User: What surface does this nanobody cover on its target, a PII uridylyl-transferase from Pandoraea, or possibly one domain of it?

Target: MHGCQLTFYTQQNHRHGHQPVAEWIMSEVRQLGIRGATLFVGTEGIDHVGKRHAARFFELAEQPIEVVLAITDEEAERLLDVIRAQRVHVFYTRFPIEFGMLGDG

Starting nanobody: QWQLVESGGGLVQAGGSLRLSCTASGFTVGSLYMAWYRQTAGNEREWVAFIKRDGSTAYAKSVKGRFTISRDNAKNTVYLQMNSLKPEDTAVYYCATFGRPNPWSPSRTYWGQGTPVTVSS

Predicted structure:
């Protein structure tokens, strides 16, 4: 199949209403019947060259969070429609991929 | 097979009201995301409103405060109440759902055939 990898970049302390943006995105993904979403929690100091930065980046409220999806373009458009309609401000990237399920048969 | 049938469109004067209906078959409207879109000639369909499985709603800026989406699970029907209509609301209105028709398929958009609305000045 052809589609995209859609990645949302946020932090634990960024909220939409009563919940973190990442949790809200996961809830919307579930409501839309979209599958293949993974939530990653990272530390800023590990991502580039393995160097650690100041400890303030390890506070729970500022933990960087990525929500990563491998989905069809139609699924991405519907999810982005919902996010835009609810005026959630979140940085994202999207790039084309080929994807599928191995082992079906 | 999933089907959506819109009704209730027509000609109305500016400032008037219409109620659109969308009757679903093959699935229950309370189990899926349901939406209204509209399209003018030569343009892409634009989103108007949605109602989610949990009952929460959202509206495009151009219709917020004038349009209300709702559903009646007993009749398997979604409504769009359109008040304070403007000539700019003239379009073909489409009911849509987005969901998985079976566990092995990705989610897809299903469209009705549309119901035309004309708002005269």
């Amino acid at each position: 199949m052809h589609g995209c990898q859609l990645t949302f970049y946020t932090q634990q302390n960024h909220r939409h209403g009563h919940q973190p943006v990442a949790e809200w995105i996961m809830s919307e993904v579930r409501q839309l019947g979209i599958r293949g979403a993974t939530l990653f929690v990272g530390t800023e100091g590990i991502d580039h060259v393995g160097k650690r930065h100041a400890a303030r980046f390890f506070e729970l409220a500022e933990q960087p969070i990525e929500v990563v999806l491998a989905i069809t373009d139609e699924e991405a458009e519907r999810l982005l429609d919902v996010i835009r309609a609810q005026r959630v401000h979140v940085f994202y990237t999207r790039f084309p991929i080929e994807f599928g399920m191995l082992g079906d048969g | 097979q999933w089907q959506l049938v819109e009704s209730g469109g027509g000609l109305v004067q500016a400032g008037g009201s219409l109620r659109l209906s969308c009757t679903a078959s093959g699935f229950t409207v309370g189990s899926l995301y349901m939406a209204w879109y509209r399209q003018t000639a030569g343009n892409e369909r634009e989103w108007v409103a949605f109602i989610k499985r949990d009952g929460s709603t959202a509206y495009a800026k151009s219709v917020k405060g004038r349009f209300t989406i709702s559903r009646d699970n007993a009749k398997n029907t979604v409504y769009l109440q359109m008040n304070s209509l403007k000539p700019e609301d003239t379009a073909v209105y489409y009911c849509a759902t987005f969901g998985r028709p079976n566990p092995w398929s990705p989610s897809r958009t299903y469209w009705g055939q549309g119901t035309p609305v004309t708002v005269s000045s």

Expert: It covers two helices and neighboring loops. The target offers hydrophobic L32, I34 and V82, exposed backbone around G33, and polar or charged residues including E28, Q31, R35, E74, E75, R78, D81 and Q86. Numbering is sequential along each chain and follows no antibody scheme. All structures and effects here are computed, and none is confirmed by experiment.

User: What happens with F to N at position 98 and S to T at position 107 of the binder?

Expert: The predicted effect is strongly negative. In the starting CDR3, F98 rests against target L32, I34, E75 and R78, while S107 hydrogen-bonds to the target backbone at L32 and G33. The variant has no reliable placement. Losing the aromatic ring may be responsible, but the two changes cannot be separated.

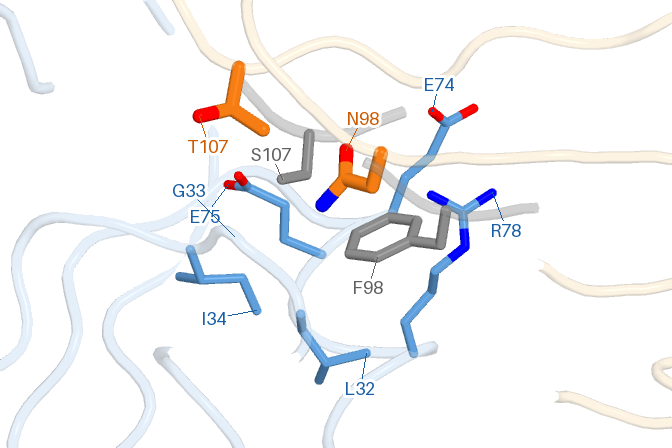
F to N at position 98 and S to T at position 107, with old side chains gray, new ones orange, and target residues including L32, I34 and E75 blue. Throughout, dashed lines are the polar contacts of just the one model drawn; the text counts only contacts that most of the models share.

User: And R to L at position 100 with P to E at position 103?

Expert: This pair is computed to be highly unfavorable. Binder R100 hydrogen-bonds to the backbone of target G33 and lies against target R35 despite their like charges, and the backbone of P103 bonds to that same arginine. Leucine cannot make a side-chain hydrogen bond, which may be one reason no dependable complex emerges.

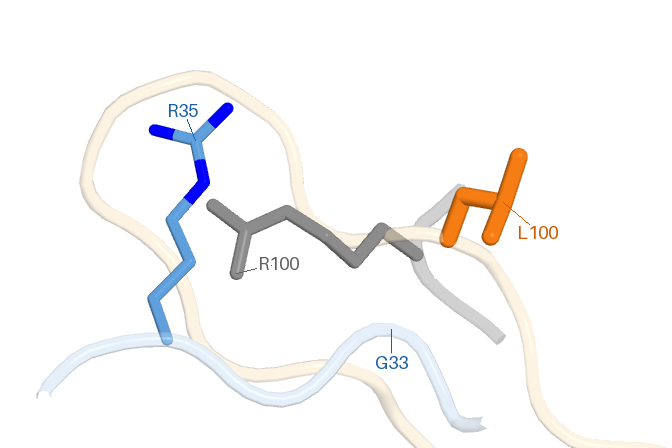
R to L at position 100, beside target G33 and R35.

User: What about G to P at position 99 with R to G at position 100?

Expert: The predicted effect is large and negative. Binder G99 only grazes target L32, but proline restricts the backbone, and glycine at 100 removes the side chain that reaches target G33. Either could unsettle CDR3, and the variant's position is uncertain.

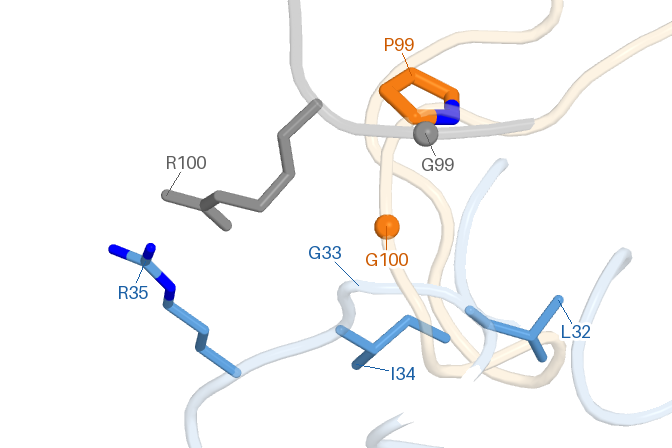
G to P at position 99 and R to G at position 100, overlaid on the earlier pose near target L32, G33 and R35.

User: How does F to Y at position 50 fare?

Expert: It is computed to be unfavorable. In CDR2, F50 touches target V82 and Q86, whereas tyrosine keeps only V82. Binder R100 also stops packing against target G33, and S107 loses its bond to the backbone of target L32. The added hydroxyl may fit poorly here.

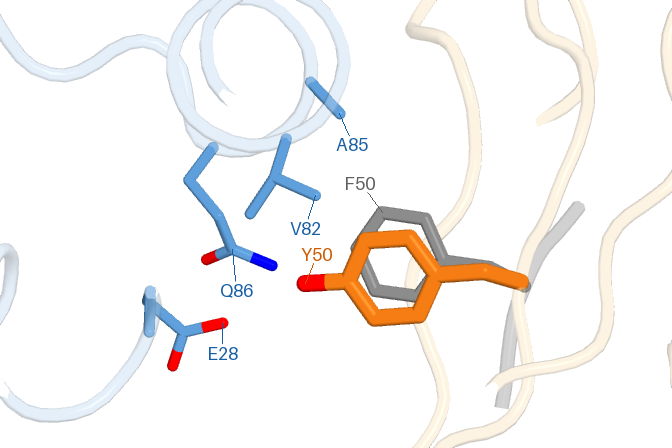
F to Y at position 50, near target V82, A85 and Q86.

User: And N to D at position 102?

Expert: The predicted effect is neutral. Neither residue makes lasting contact with the target from this CDR3 position, so the new charge probably has little to act on. The starting sequence remains the best design so far.

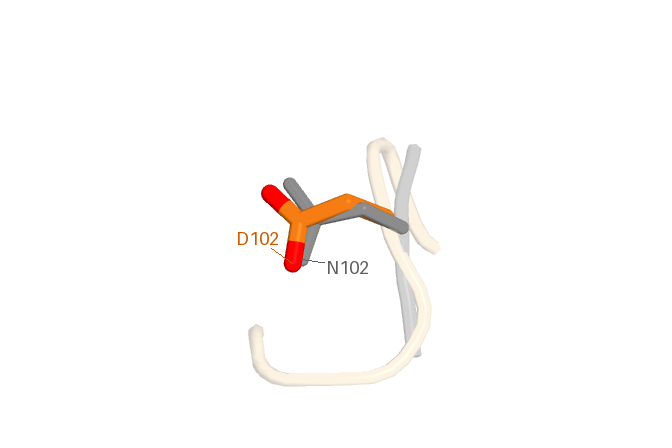
N to D at position 102, with no target residue close enough to draw.

User: What about K to R at position 52 with R to W at position 100?

Expert: Together they are computed to be very unfavorable. Binder K52, in CDR2, forms a salt bridge with target E28 and leans on target Q31. Arginine keeps that charge, so the bulky tryptophan is a plausible culprit, but with no trustworthy pose and two changes, that is an inference.

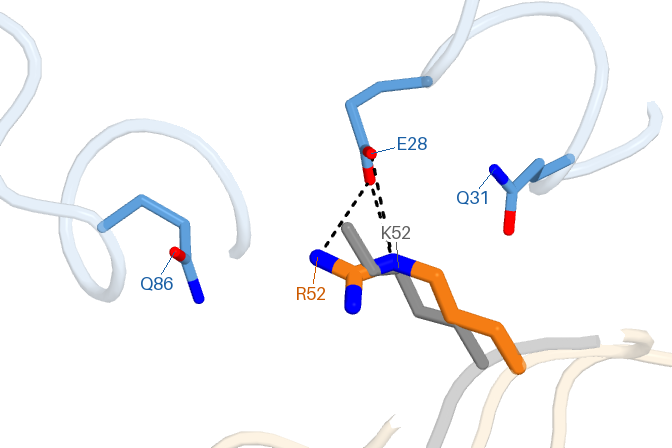
K to R at position 52, near target E28, Q31 and Q86.

User: What does P to Y at position 103 do?

Expert: It is computed to make little difference and is not kept. The backbone hydrogen bond to target R35 survives, and the ring adds packing against that residue. An extra contact need not improve a design.

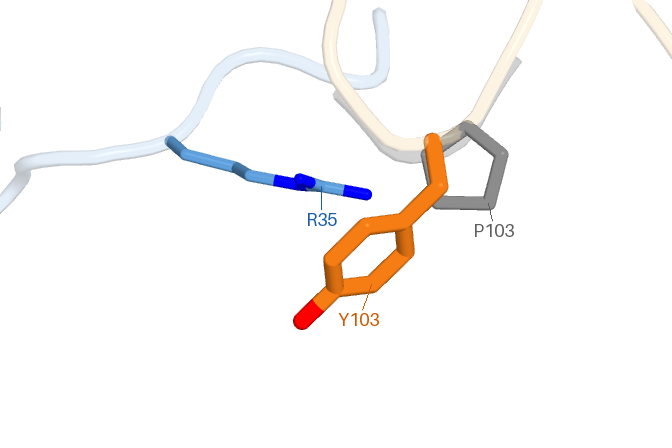
P to Y at position 103, beside target R35.

User: And F to P at position 50?

Expert: The predicted effect is positive, making this the best design so far. Proline gives up the contacts with target V82 and Q86, but in the binder's framework, W47 now packs against target D81 and V82, and Y37 against D81. Removing the ring may let the framework settle onto this helix, which tyrosine would not allow. Binder Y33 loses target V82, and the R100 and S107 contacts lost with tyrosine disappear here too, so they do not explain the opposite outcomes.

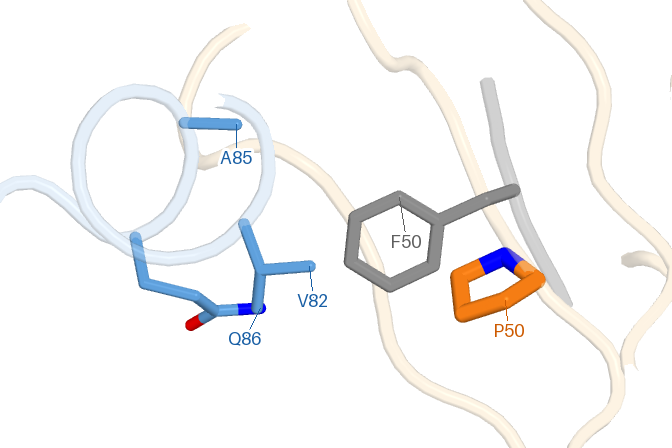
F to P at position 50, near target V82, A85 and Q86.

User: With P50 in place, what about K to L at position 52 and R to F at position 100?

Expert: That variant is computed to be strongly unfavorable. Hydrophobic side chains can supply neither the salt bridge to target E28 nor the hydrogen bond to target G33, which may be why the binder finds no convincing placement.

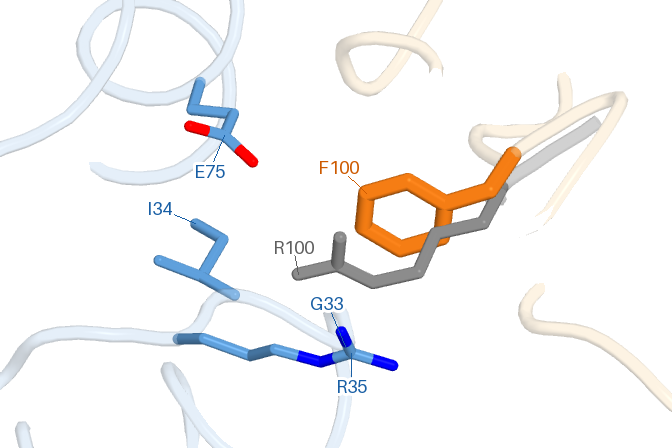
R to F at position 100, overlaid on the earlier pose near target G33 and R35.

User: How about F to V at position 98 with R to S at position 108?

Expert: The predicted effect is negative. Valine retains target R78 but no longer reaches L32, I34 or E75, while binder position 108 only brushes target E74 either way. Binder K61 also loses its contacts with target A85 and Q86. Valine seems too small for the patch, though it is not tested alone.

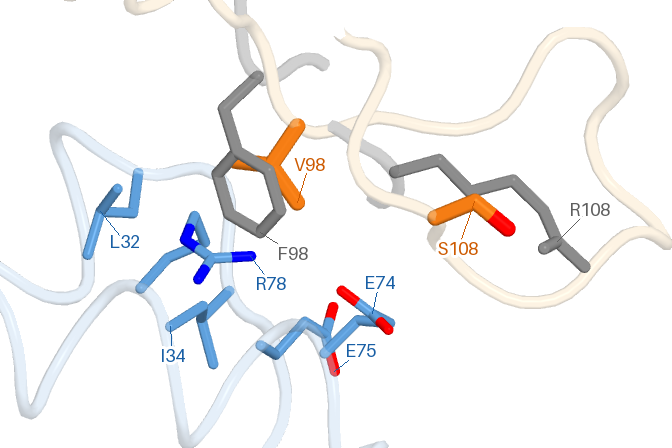
F to V at position 98 and R to S at position 108, near target L32, I34, E74 and R78.

User: And R to N at position 100 with P to L at position 106?

Expert: This is computed to be unfavorable. Leucine touches target M1 and T72 as proline does, but the shorter asparagine loses hold of target G33 and R35. Binder F98, P103 and S107 each shed a contact too, suggesting that CDR3 loosens along this target loop.

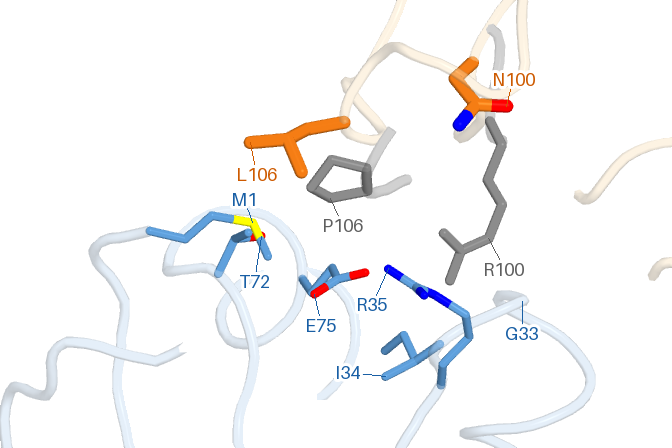
R to N at position 100 and P to L at position 106, near target M1, G33, R35 and T72.

User: What about Y to N at position 59 with R to K at position 108?

Expert: The predicted effect is strongly positive, and both changes join P50 in the best design so far. Binder position 59, in CDR2, makes a backbone hydrogen bond to target Q86 before and after, and position 108 still only skims target E74. The contacts do not explain the gain.

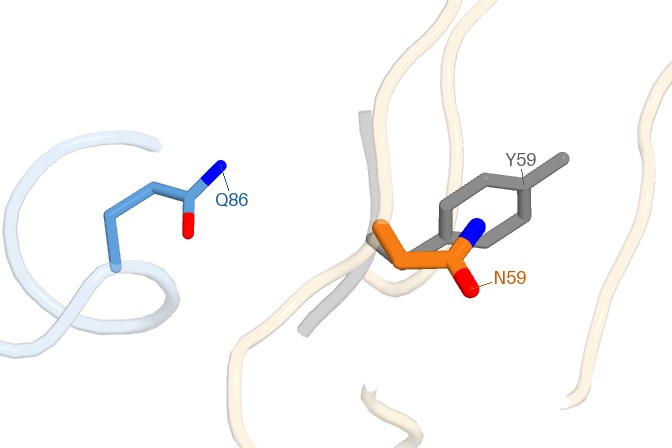
Y to N at position 59, beside target Q86.

User: What happens with N to Y at position 59, leaving K108 in place?

Expert: The reversal is computed to be highly unfavorable, so N59 stays. Tyrosine here hardly meets target Q86, and binder A60 loses its packing on target A85. This isolates position 59 as important, at least alongside K108. The smaller residue may help the neighboring backbone sit against the helix end, although tyrosine does make the Q86 bond in the earlier design.

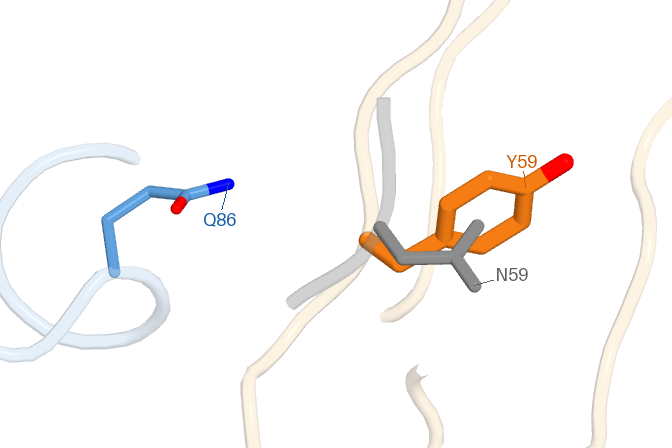
N to Y at position 59, beside target Q86.

User: And F to P at position 98?

Expert: Its predicted effect is strongly negative. The ring spanning target L32, I34, E75 and R78 is gone, and no reliable pose remains. This single change supports a central role for binder F98, though proline may also distort the loop.

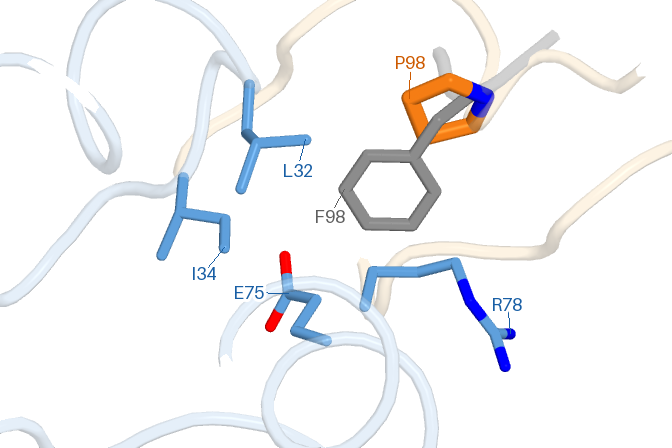
F to P at position 98, overlaid on the earlier pose near target L32, I34, E75 and R78.

User: How about R to K at position 53 with T to N at position 109?

Expert: The pair is computed to be roughly neutral and is not carried forward. In CDR2, lysine keeps the packing and the bond from its own backbone to target Q31, losing arginine's side-chain bond. In CDR3, asparagine still bonds to target R78 and, through its backbone, to target E74. Binder S107 gains bonds to target R78, while Y37 loses its bond to target D81 and D54 loses contacts with target Q31, so gains and losses may cancel.

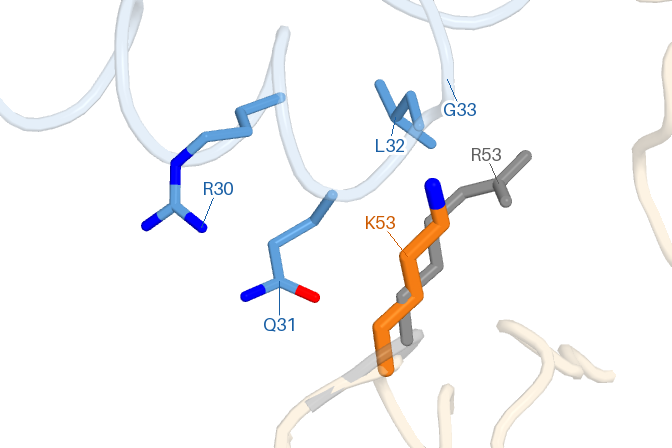
R to K at position 53, near target R30, Q31 and L32.

User: What about R to P at position 100 with T to D at position 109?

Expert: The predicted effect is very negative. Binder T109 hydrogen-bonds to target E74 and R78, and aspartate could repel the glutamate. Proline meanwhile removes the bond to target G33. The variant cannot be placed with confidence, and either change could be responsible.

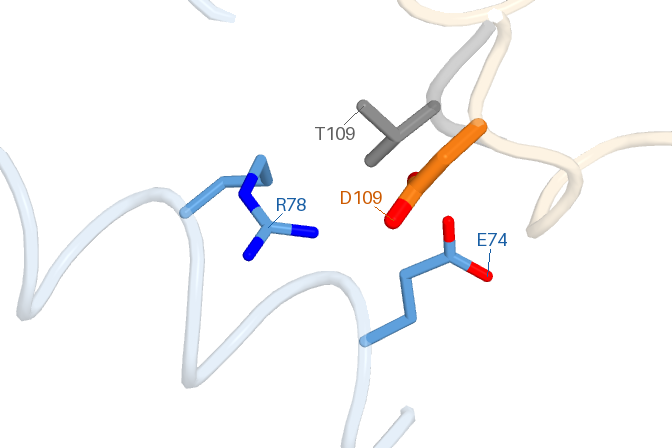
T to D at position 109, overlaid on the earlier pose near target E74 and R78.

User: And K to N at position 52 with R to K at position 100?

Expert: These are computed to be unfavorable. Asparagine still touches target Q31 but forfeits the salt bridge to target E28. Lysine keeps a positive charge near target R35 without arginine's packing or its bond to target G33, so it may retain the repulsion without the compensation.

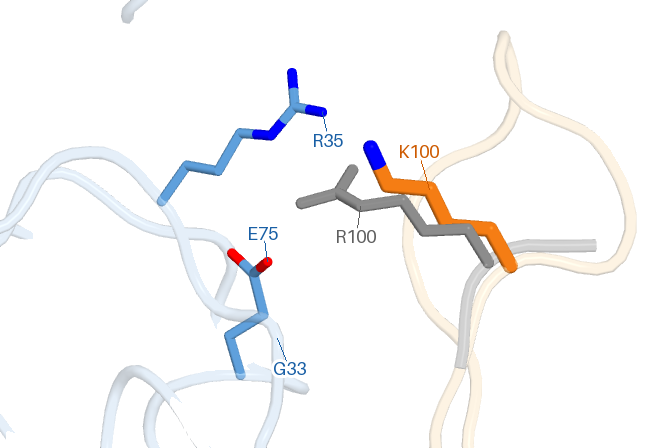
R to K at position 100, near target G33, R35 and E75.

User: What do R to F at position 53 and R to W at position 100 do?

Expert: They have a large negative predicted effect. These arginines donate hydrogen bonds to the target backbone, at Q31 and G33 respectively. Aromatic replacements probably cannot reproduce that arrangement, and the modelled complex is unreliable.

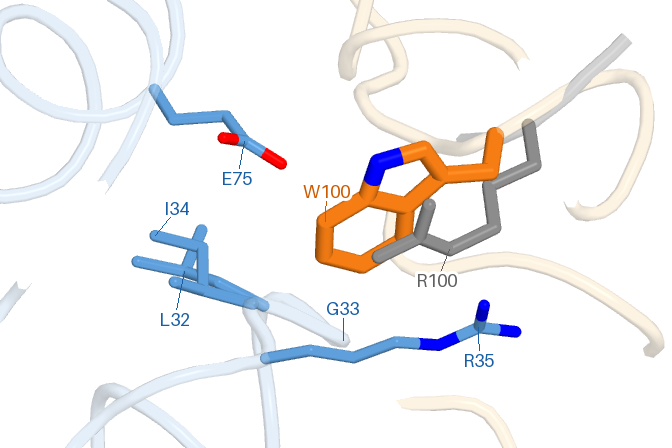
R to W at position 100, overlaid on the earlier pose near target G33, I34 and R35.

User: And T to F at position 109?

Expert: It is computed to be strongly unfavorable. Phenylalanine lacks the hydroxyl that bonds to target E74 and R78, and it is probably too bulky and nonpolar for that charged spot. No well-defined pose results.

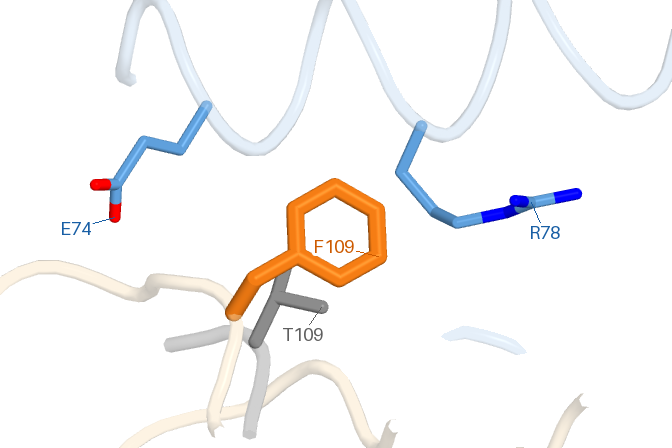
T to F at position 109, near target E74 and R78.

User: Which design is best overall?

Expert: It carries F to P at position 50, Y to N at position 59 and R to K at position 108, and is computed to be far more favorable than the start, with a confidently modelled interface.

Final nanobody: QWQLVESGGGLVQAGGSLRLSCTASGFTVGSLYMAWYRQTAGNEREWVAPIKRDGSTANAKSVKGRFTISRDNAKNTVYLQMNSLKPEDTAVYYCATFGRPNPWSPSKTYWGQGTPVTVSS

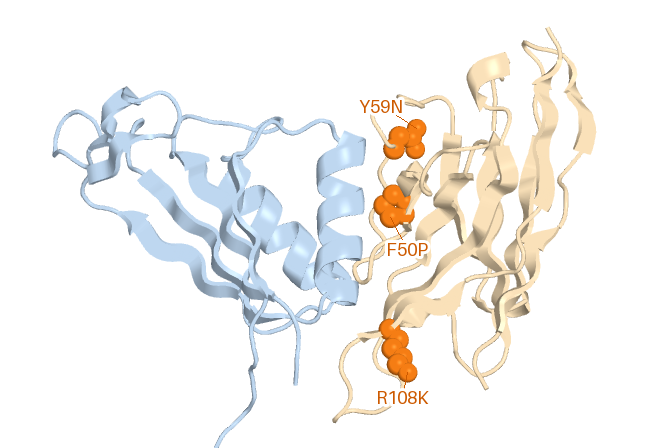
The whole final complex, with the target pale blue, the binder pale orange and side chains that differ from the start as orange spheres.

User: What does this target want from a binder?

Expert: In CDR3, the predictions favor an aromatic F98 over target L32 and I34, and a small, neutral hydrogen-bonding residue at 109 beside target E74 and R78. They also favor keeping R100 against target G33 and R35. Every variant replacing it does worse, although each carries a second change.

In CDR2, they favor K52 opposite target E28 and polar residues at 53 and 54 around target Q31, though none of these is tested alone. Along the target helix from D81 to Q86, they prefer proline at binder position 50 and asparagine at 59 to the aromatic residues tried there, with framework Y37, W47, A60 and K61 supplying the packing. Binder positions 102 and 103 tolerate the single changes tried, and any separate benefit of K108 is unknown.

The predictions argue against shrinking F98, putting a bulky ring at 109, or trading the binder's charged, hydrogen-bonding side chains for hydrophobic ones.